Student: The target is a SPOR domain-containing protein from an unclassified Prosthecochloris, possibly just one domain of it: MLENLRSRITKKSEKTVVEALLAEDGPKAAKLFLMQLENYPDPALDALSRMRLNAYREALGQNNTTADLSQTSGFILQFGSFGSYDNAREMADRIGTSIPVSIFRENGLHKIRSSNTFSSRREAERAAATLPFNSFVMEQR

The starting design is an 88-residue minibinder: SLSSSEEEERVEKLFKRYQEAYRRMLRKLKEAYKNATDPEEKRIYKRKINFLKQEAPNIEDAYKDGEKDPSELEEIFKDAMLEIGLLS

Modelled complex:
Amino acid sequence: MLENLRSRITKKSEKTVVEALLAEDGPKAAKLFLMQLENYPDPALDALSRMRLNAYREALGQNNTTADLSQTSGFILQFGSFGSYDNAREMADRIGTSIPVSIFRENGLHKIRSSNTFSSRREAERAAATLPFNSFVMEQR
Amino acid sequence: SLSSSEEEERVEKLFKRYQEAYRRMLRKLKEAYKNATDPEEKRIYKRKINFLKQEAPNIEDAYKDGEKDPSELEEIFKDAMLEIGLLS
């Protein structure tokens, strides 16, 4: 099963989680799950990595709460990428009257994404269908 | 500097690859839209088509306005190609 996923993996987040799942010892696995969460956030994987990291911390007797780390994996809407922050802000203000959004600077662009996460792709697609703005559904980092 | 013409050539090649990825994905999505029988699938493909068409001017404007250096443009075009892949 994991080998099939390996042959299709192009994302660093997915590679990191697969290596964490294949790791033979807890400290190495925990470090890789933390690396995915900190360096390669991915909505499809973040909940898995948090769960595994919390389980490792509990096994060590570390005090933690899963509520503190609930950057929930899920789905979000991306409404566009802009070279100009002013253009992104103007569009984000318009969208914000319908749904909460934030602007993220990634790889030289300002990207507008929903602040809310959706628990499934279908739920996100339904939300997108109700909005008068073009978007696509992506897995949350 | 010695590498500036090489950077500009690399940027132009990446832009051409982005344009090809855009055209290929647009054709793929239009074919999928035409062939889909489920109304919800058709709506999803239509939204992806509309998003792709709206995104292209923003990417082209980032290149044309001359405000980005070659290294930043490479990041933009690579990212745009990766995002196109997410629409499949």

How does it sit on the target?

Tutor: The structures and binding effects we discuss all come from computation, not measurement. The binder mainly uses its second and third helices. On helix 2, Ile44 and Arg47 meet a target helix at Glu125, Phe51 lies across the target's strands, and Gln54, Glu55 and Asn58 hydrogen-bond to the target's Asn134 and Ser81. On helix 3, Asp79 and Glu83 pair with the target's Lys111, while Leu86 and Leu87 cover its Phe136.

Student: What happens with Leu87→Asn in the binder?

Tutor: It scores far below the starting design. Leu87 rests against the target's Phe136, whereas the mutant cannot be placed reliably on the target. A small polar amide is probably a poor partner for that aromatic ring.

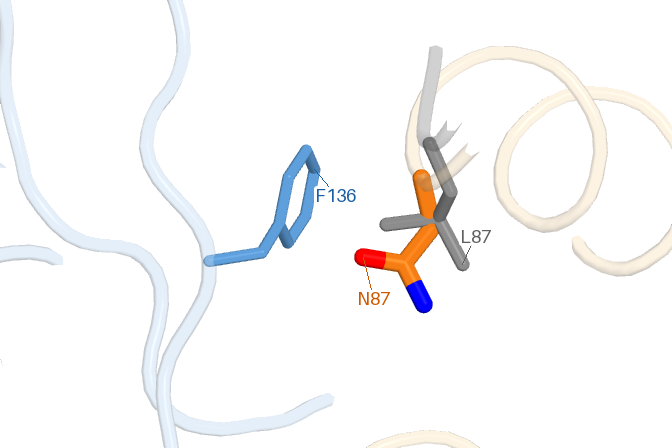
Leu87→Asn beside the target's Phe136, with the old side chain gray, the new one orange and target residues blue. Throughout, dashed lines are the polar contacts of just the one model drawn; only those that persist from model to model count as bonds in the text.

Student: And Leu87→His?

Tutor: This is also a far poorer predicted binder than the start. No dependable binding arrangement replaces the one with leucine against Phe136. Histidine has a ring, but a polar one, which may suit this oily contact less well.

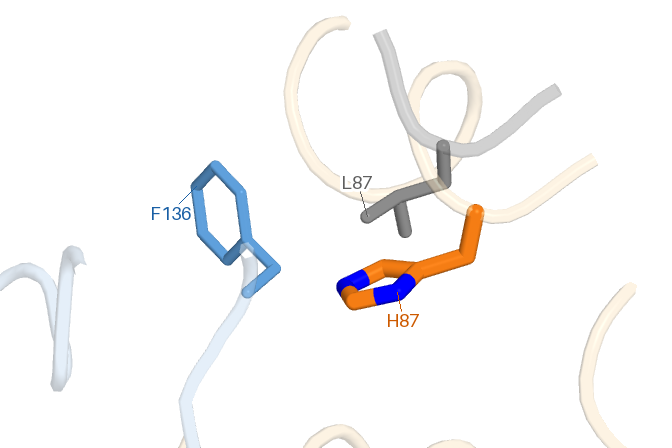
Leu87→His near the target's Phe136.

Student: What about Arg47→Lys on helix 2?

Tutor: The mutant falls far below the start. Arg47 forms a salt bridge with the target's Glu125, hydrogen-bonds to its backbone and lies against Ala128 and Ala129. With lysine the docking is uncertain. The charge is unchanged, so arginine's reach and flat, hydrogen-bonding tip seem to matter.

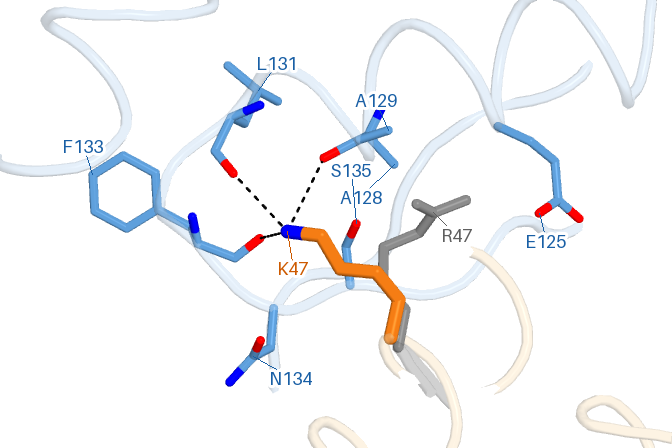
Arg47→Lys among target residues including Glu125, Ala128 and Ala129.

Student: How does Glu55→Met do?

Tutor: It is a poorer predicted binder than the start. Glu55 contacts the target's Gly80 and hydrogen-bonds to both the side chain and backbone of Ser81. Methionine only leans on Ser81. Other contacts rearrange: the binder's Glu83 gains a hydrogen bond to Ser81, for example, while its Glu72 loses a salt bridge to the target's Arg105. Losing the polar partner at 55 plausibly contributes.

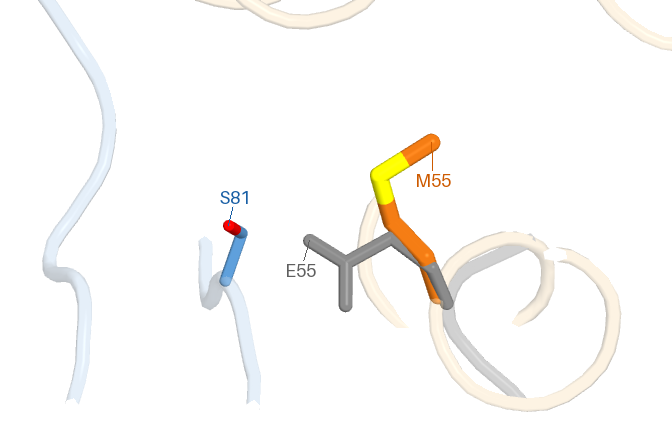
Glu55→Met at the target's Ser81, with the old binder laid onto the new pose.

Student: And Phe15→Tyr, on helix 1?

Tutor: That scores above the start and becomes the best design so far. Neither residue touches the target consistently, so the contacts don't explain the gain.

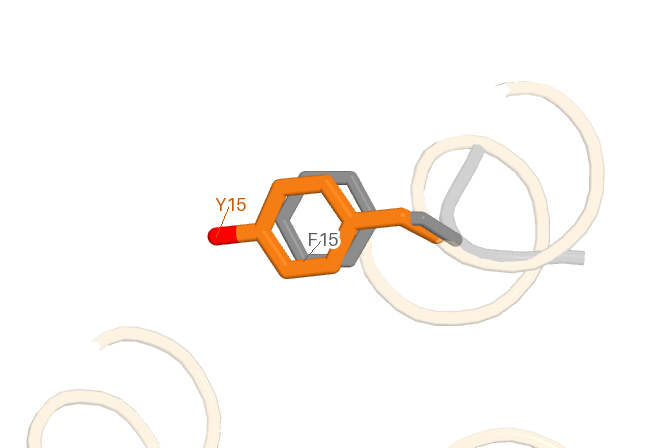
Phe15→Tyr, with no target residue close enough to be drawn.

Student: With Tyr15 kept, what does Ala62→Val do?

Tutor: It gives a better predicted binder, so Val62 is carried forward too. Both residues only graze the target's Gly83 and Leu109, and the binder's Lys68 loses a hydrogen bond to the backbone of the target's Gly108. Valine might fill space within the binder, but the interface offers no clear reason.

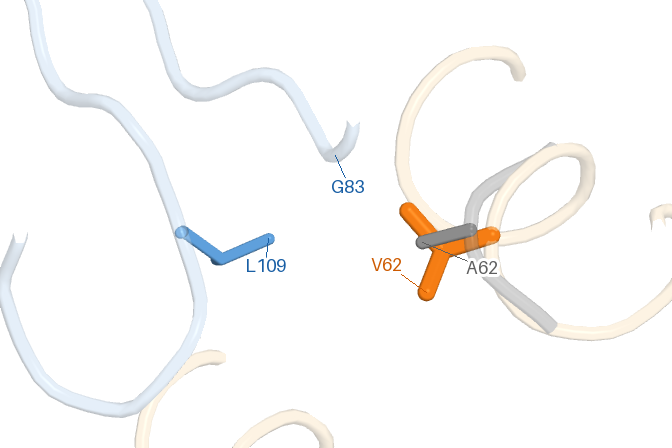
Ala62→Val near the target's Gly83 and Leu109.

Student: What about Leu87→His on this background?

Tutor: It scores below the best design so far. This time histidine does sit against the target's Phe136, as leucine does, and the binder's Arg47 gains a hydrogen bond to the backbone of Glu125. The penalty is milder than before, but a nonpolar side chain still appears to suit the site better.

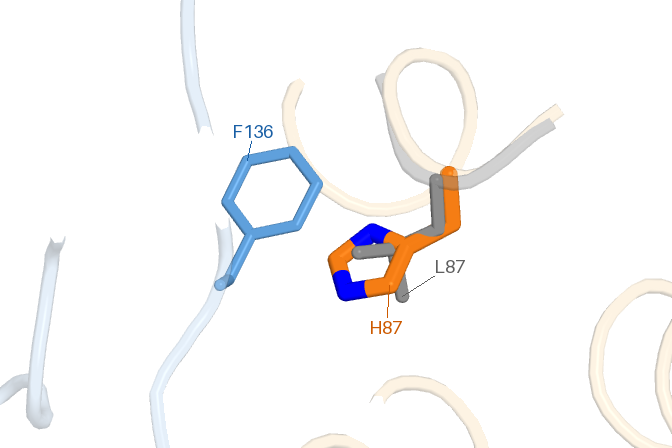
Leu87→His beside the target's Phe136, with the old binder laid onto the new pose.

Student: How does Asp79→Leu fare?

Tutor: It is a far poorer predicted binder than the best design so far. Asp79 hydrogen-bonds to the target's Asn107 and forms a salt bridge with Lys111, though it also lies near the like-charged Glu106. Leucine just presses against Glu106 and Asn107, and two backbone hydrogen bonds gained elsewhere don't compensate. A bulky, oily group may be ill suited to these polar neighbors.

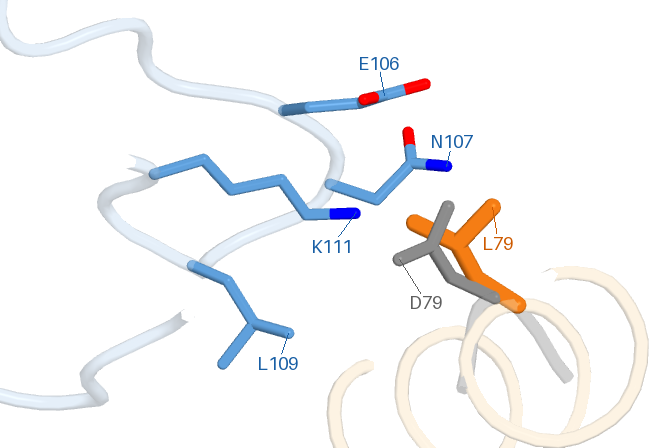
Asp79→Leu with the target's Glu106, Asn107, Leu109 and Lys111.

Student: And Glu83→Trp, a turn farther along?

Tutor: That scores far below the best design so far. The binder's Glu83 hydrogen-bonds to the target's Gln78 and pairs with Lys111, while the mutant has no convincing placement. Tryptophan removes the negative charge and adds bulk, and either could be responsible.

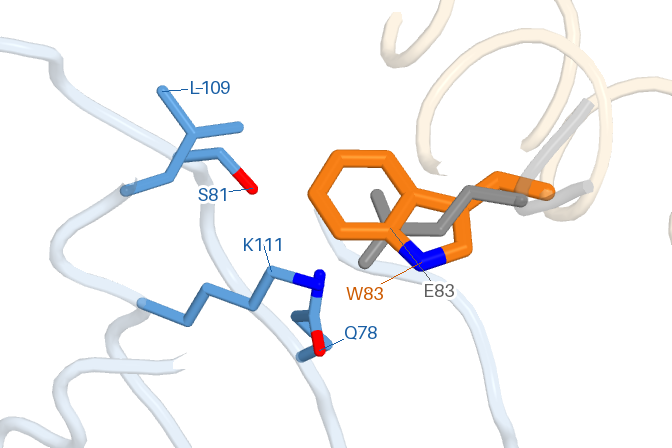
Glu83→Trp laid onto the earlier design's pose, near the target's Gln78, Ser81, Leu109 and Lys111.

Student: What if Glu55→Val, Lys68→Glu and Glu83→Lys come together?

Tutor: The result is a far poorer predicted binder, with no trustworthy docking. Valine cannot make Glu55's hydrogen bond to the backbone of the target's Ser81, and Lys83 would face the target's Lys111 with like charge. Glu68 could relieve the binder's charge clash with the target's Arg105, but the three effects can't be separated.

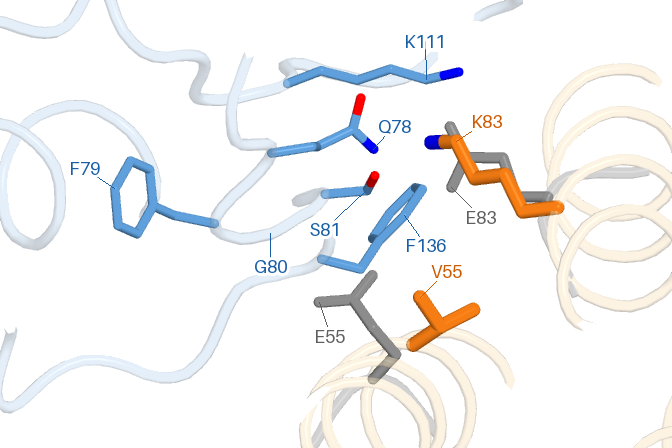
Glu83→Lys and Glu55→Val laid onto the earlier design's pose, near target residues including Gln78, Ser81 and Lys111.

Student: What does Arg47→Gln do?

Tutor: It lands far below the best design so far. Glutamine hydrogen-bonds to the backbone of the target's Ala128, but gives up the salt bridge with Glu125 and the close fit against Ala128 and Ala129. Taken with lysine, this suggests the site needs both arginine's charge and its shape.

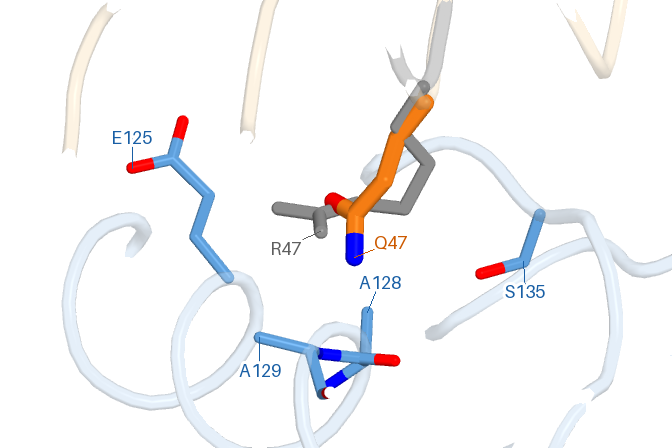
Arg47→Gln with the target's Glu125, Ala128, Ala129 and Ser135.

Student: And Arg47→Tyr?

Tutor: Again a far poorer predicted binder. Arginine's contacts with the target helix give way to an uncertain placement. Tyrosine offers a flat surface, but it is rigid and uncharged, so it probably cannot stand in opposite Glu125.

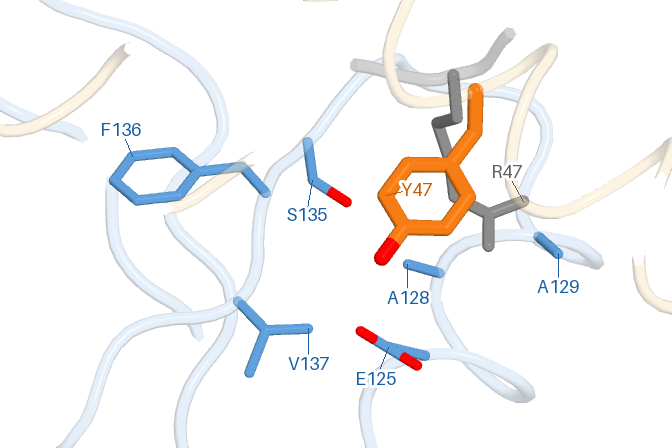
Arg47→Tyr among target residues including Glu125, Ala128 and Ala129.

Student: How about Phe51→Asn?

Tutor: This mutant scores far below the best design so far. The binder's Phe51 spans the target's Phe79, Gly80, Asn134, Ser135 and Phe136, and with asparagine no reliable complex emerges. Glycine leaves an open surface that a flat ring can cover, and asparagine is likely too small and polar for that role.

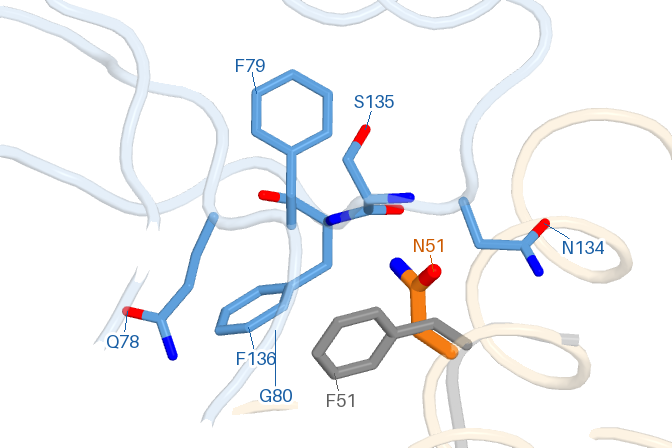
Phe51→Asn laid onto the earlier design's pose, near target residues including Phe79, Gly80 and Phe136.

Student: What about Asn58→Val, Ile76→Tyr and Glu83→Asp together?

Tutor: They make a far poorer predicted binder, whose position on the target is unresolved. Asn58 hydrogen-bonds to the backbone of the target's Ser81 and touches Phe82, Ile76 fits against Gly108 and Leu109, and Glu83 engages Gln78 and Lys111. Valine cannot make that hydrogen bond, tyrosine may crowd its site, and aspartate has less reach. This mutant alone can't assign blame.

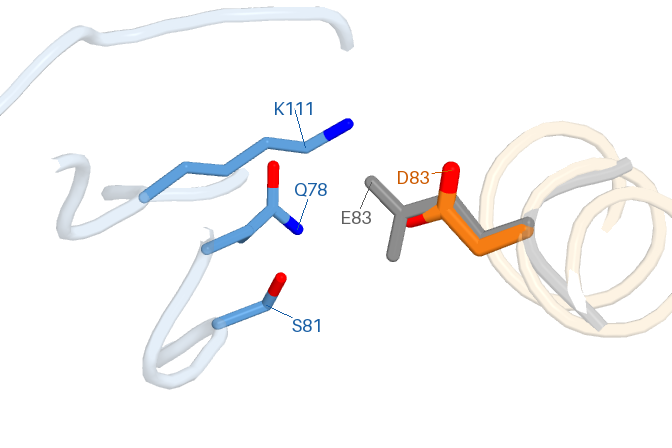
Glu83→Asp laid onto the earlier design's pose, near the target's Gln78, Ser81 and Lys111.

Student: And Glu83→Asp by itself?

Tutor: It scores above the best design so far, and Asp83 is kept. Aspartate retains the hydrogen bond to the target's Gln78 and the salt bridge with Lys111, while the binder's Ile59 newly meets the target's Leu109. The shorter acid may let the surfaces settle closer. The preceding loss therefore probably involves Val58, Tyr76 or both.

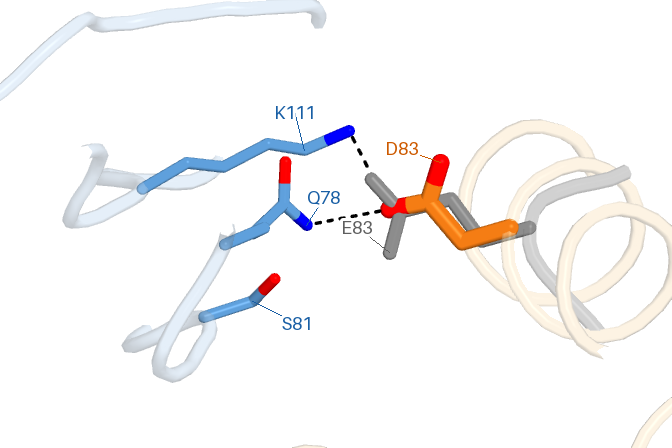
Glu83→Asp with the target's Gln78, Ser81 and Lys111.

Student: What happens with Gln54→Arg, Glu55→Lys and Asn58→Asp?

Tutor: That combination scores far below the best design so far, and has no credible docking. The original residues form a row of hydrogen bonds, Gln54 to the target's Asn134 and Phe79 backbone, and Glu55 and Asn58 to its Ser81. Changing their charges and their hydrogen-bond donors and acceptors probably disrupts the row, though no one mutation can be singled out.

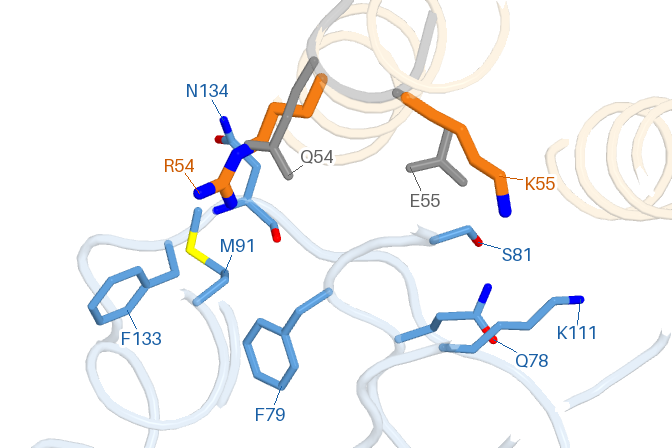
Gln54→Arg and Glu55→Lys laid onto the earlier design's pose, near target residues including Phe79, Ser81 and Asn134.

Student: And Val11→Ala, Phe51→Tyr and Asp79→Gly?

Tutor: Together they give a better predicted binder, and all three are kept. Position 11 has no lasting target contact with either residue. Tyr51 preserves the ring's contacts and adds a hydrogen bond to the target's Gln78. Gly79 only brushes the target's Asn107, giving up a hydrogen bond, the salt bridge with Lys111 and the charge clash with Glu106. The binder's Glu75 now touches Asn107, and its Asp83 lies near Glu106.

No single mutation can take the credit. Still, the salt bridge from 79 is dispensable here, which suggests leucine's trouble owes something to its oily bulk.

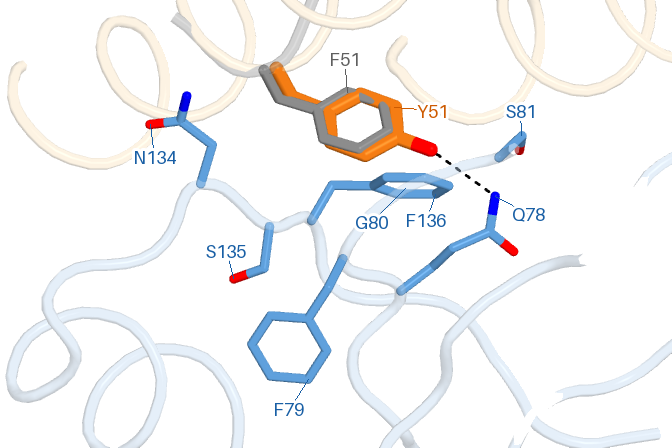
Phe51→Tyr among target residues including Gln78, Phe79, Gly80 and Phe136.

Student: Which design is best overall?

Tutor: That one, carrying Val11→Ala, Phe15→Tyr, Phe51→Tyr, Ala62→Val, Asp79→Gly and Glu83→Asp. It is a far better predicted binder than the start, and its interface is modelled with confidence.

Its sequence is: SLSSSEEEERAEKLYKRYQEAYRRMLRKLKEAYKNATDPEEKRIYKRKINYLKQEAPNIEDVYKDGEKDPSELEEIFKGAMLDIGLLS

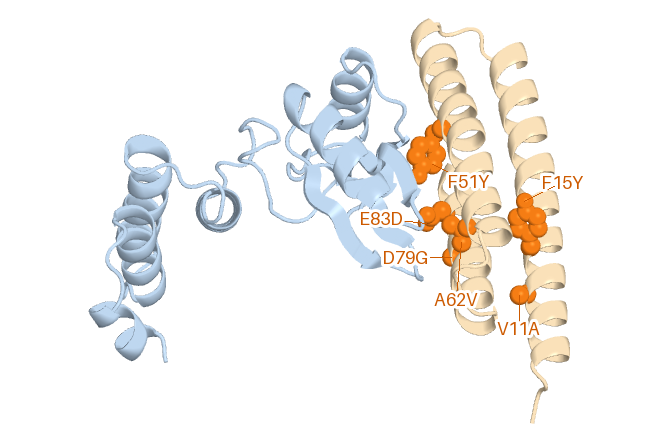
The whole final complex, with the target pale blue, the binder pale orange and side chains that differ from the start as orange spheres.

Student: So what does this target want from a binder?

Tutor: The predictions favor an aromatic ring at binder position 51, over the target's Gly80 and Phe136, and arginine at 47, facing Glu125. They favor an acid at 83 for the target's Gln78 and Lys111, with aspartate ahead of glutamate, and leucine at 87 against Phe136. The best design also keeps the hydrogen-bonding row of Gln54, Glu55 and Asn58, though only 55 is varied alone, and nonpolar contacts from Ile44, Ile59, Ile76 and Leu86. Tyr15 and Val62 help for reasons the contacts don't reveal.

The predictions argue against replacing Arg47, even with lysine, against a small polar residue at 51, and against polar residues at 87. They also disfavor large oily side chains at 55, 79 and 83, where the target presents polar or charged partners.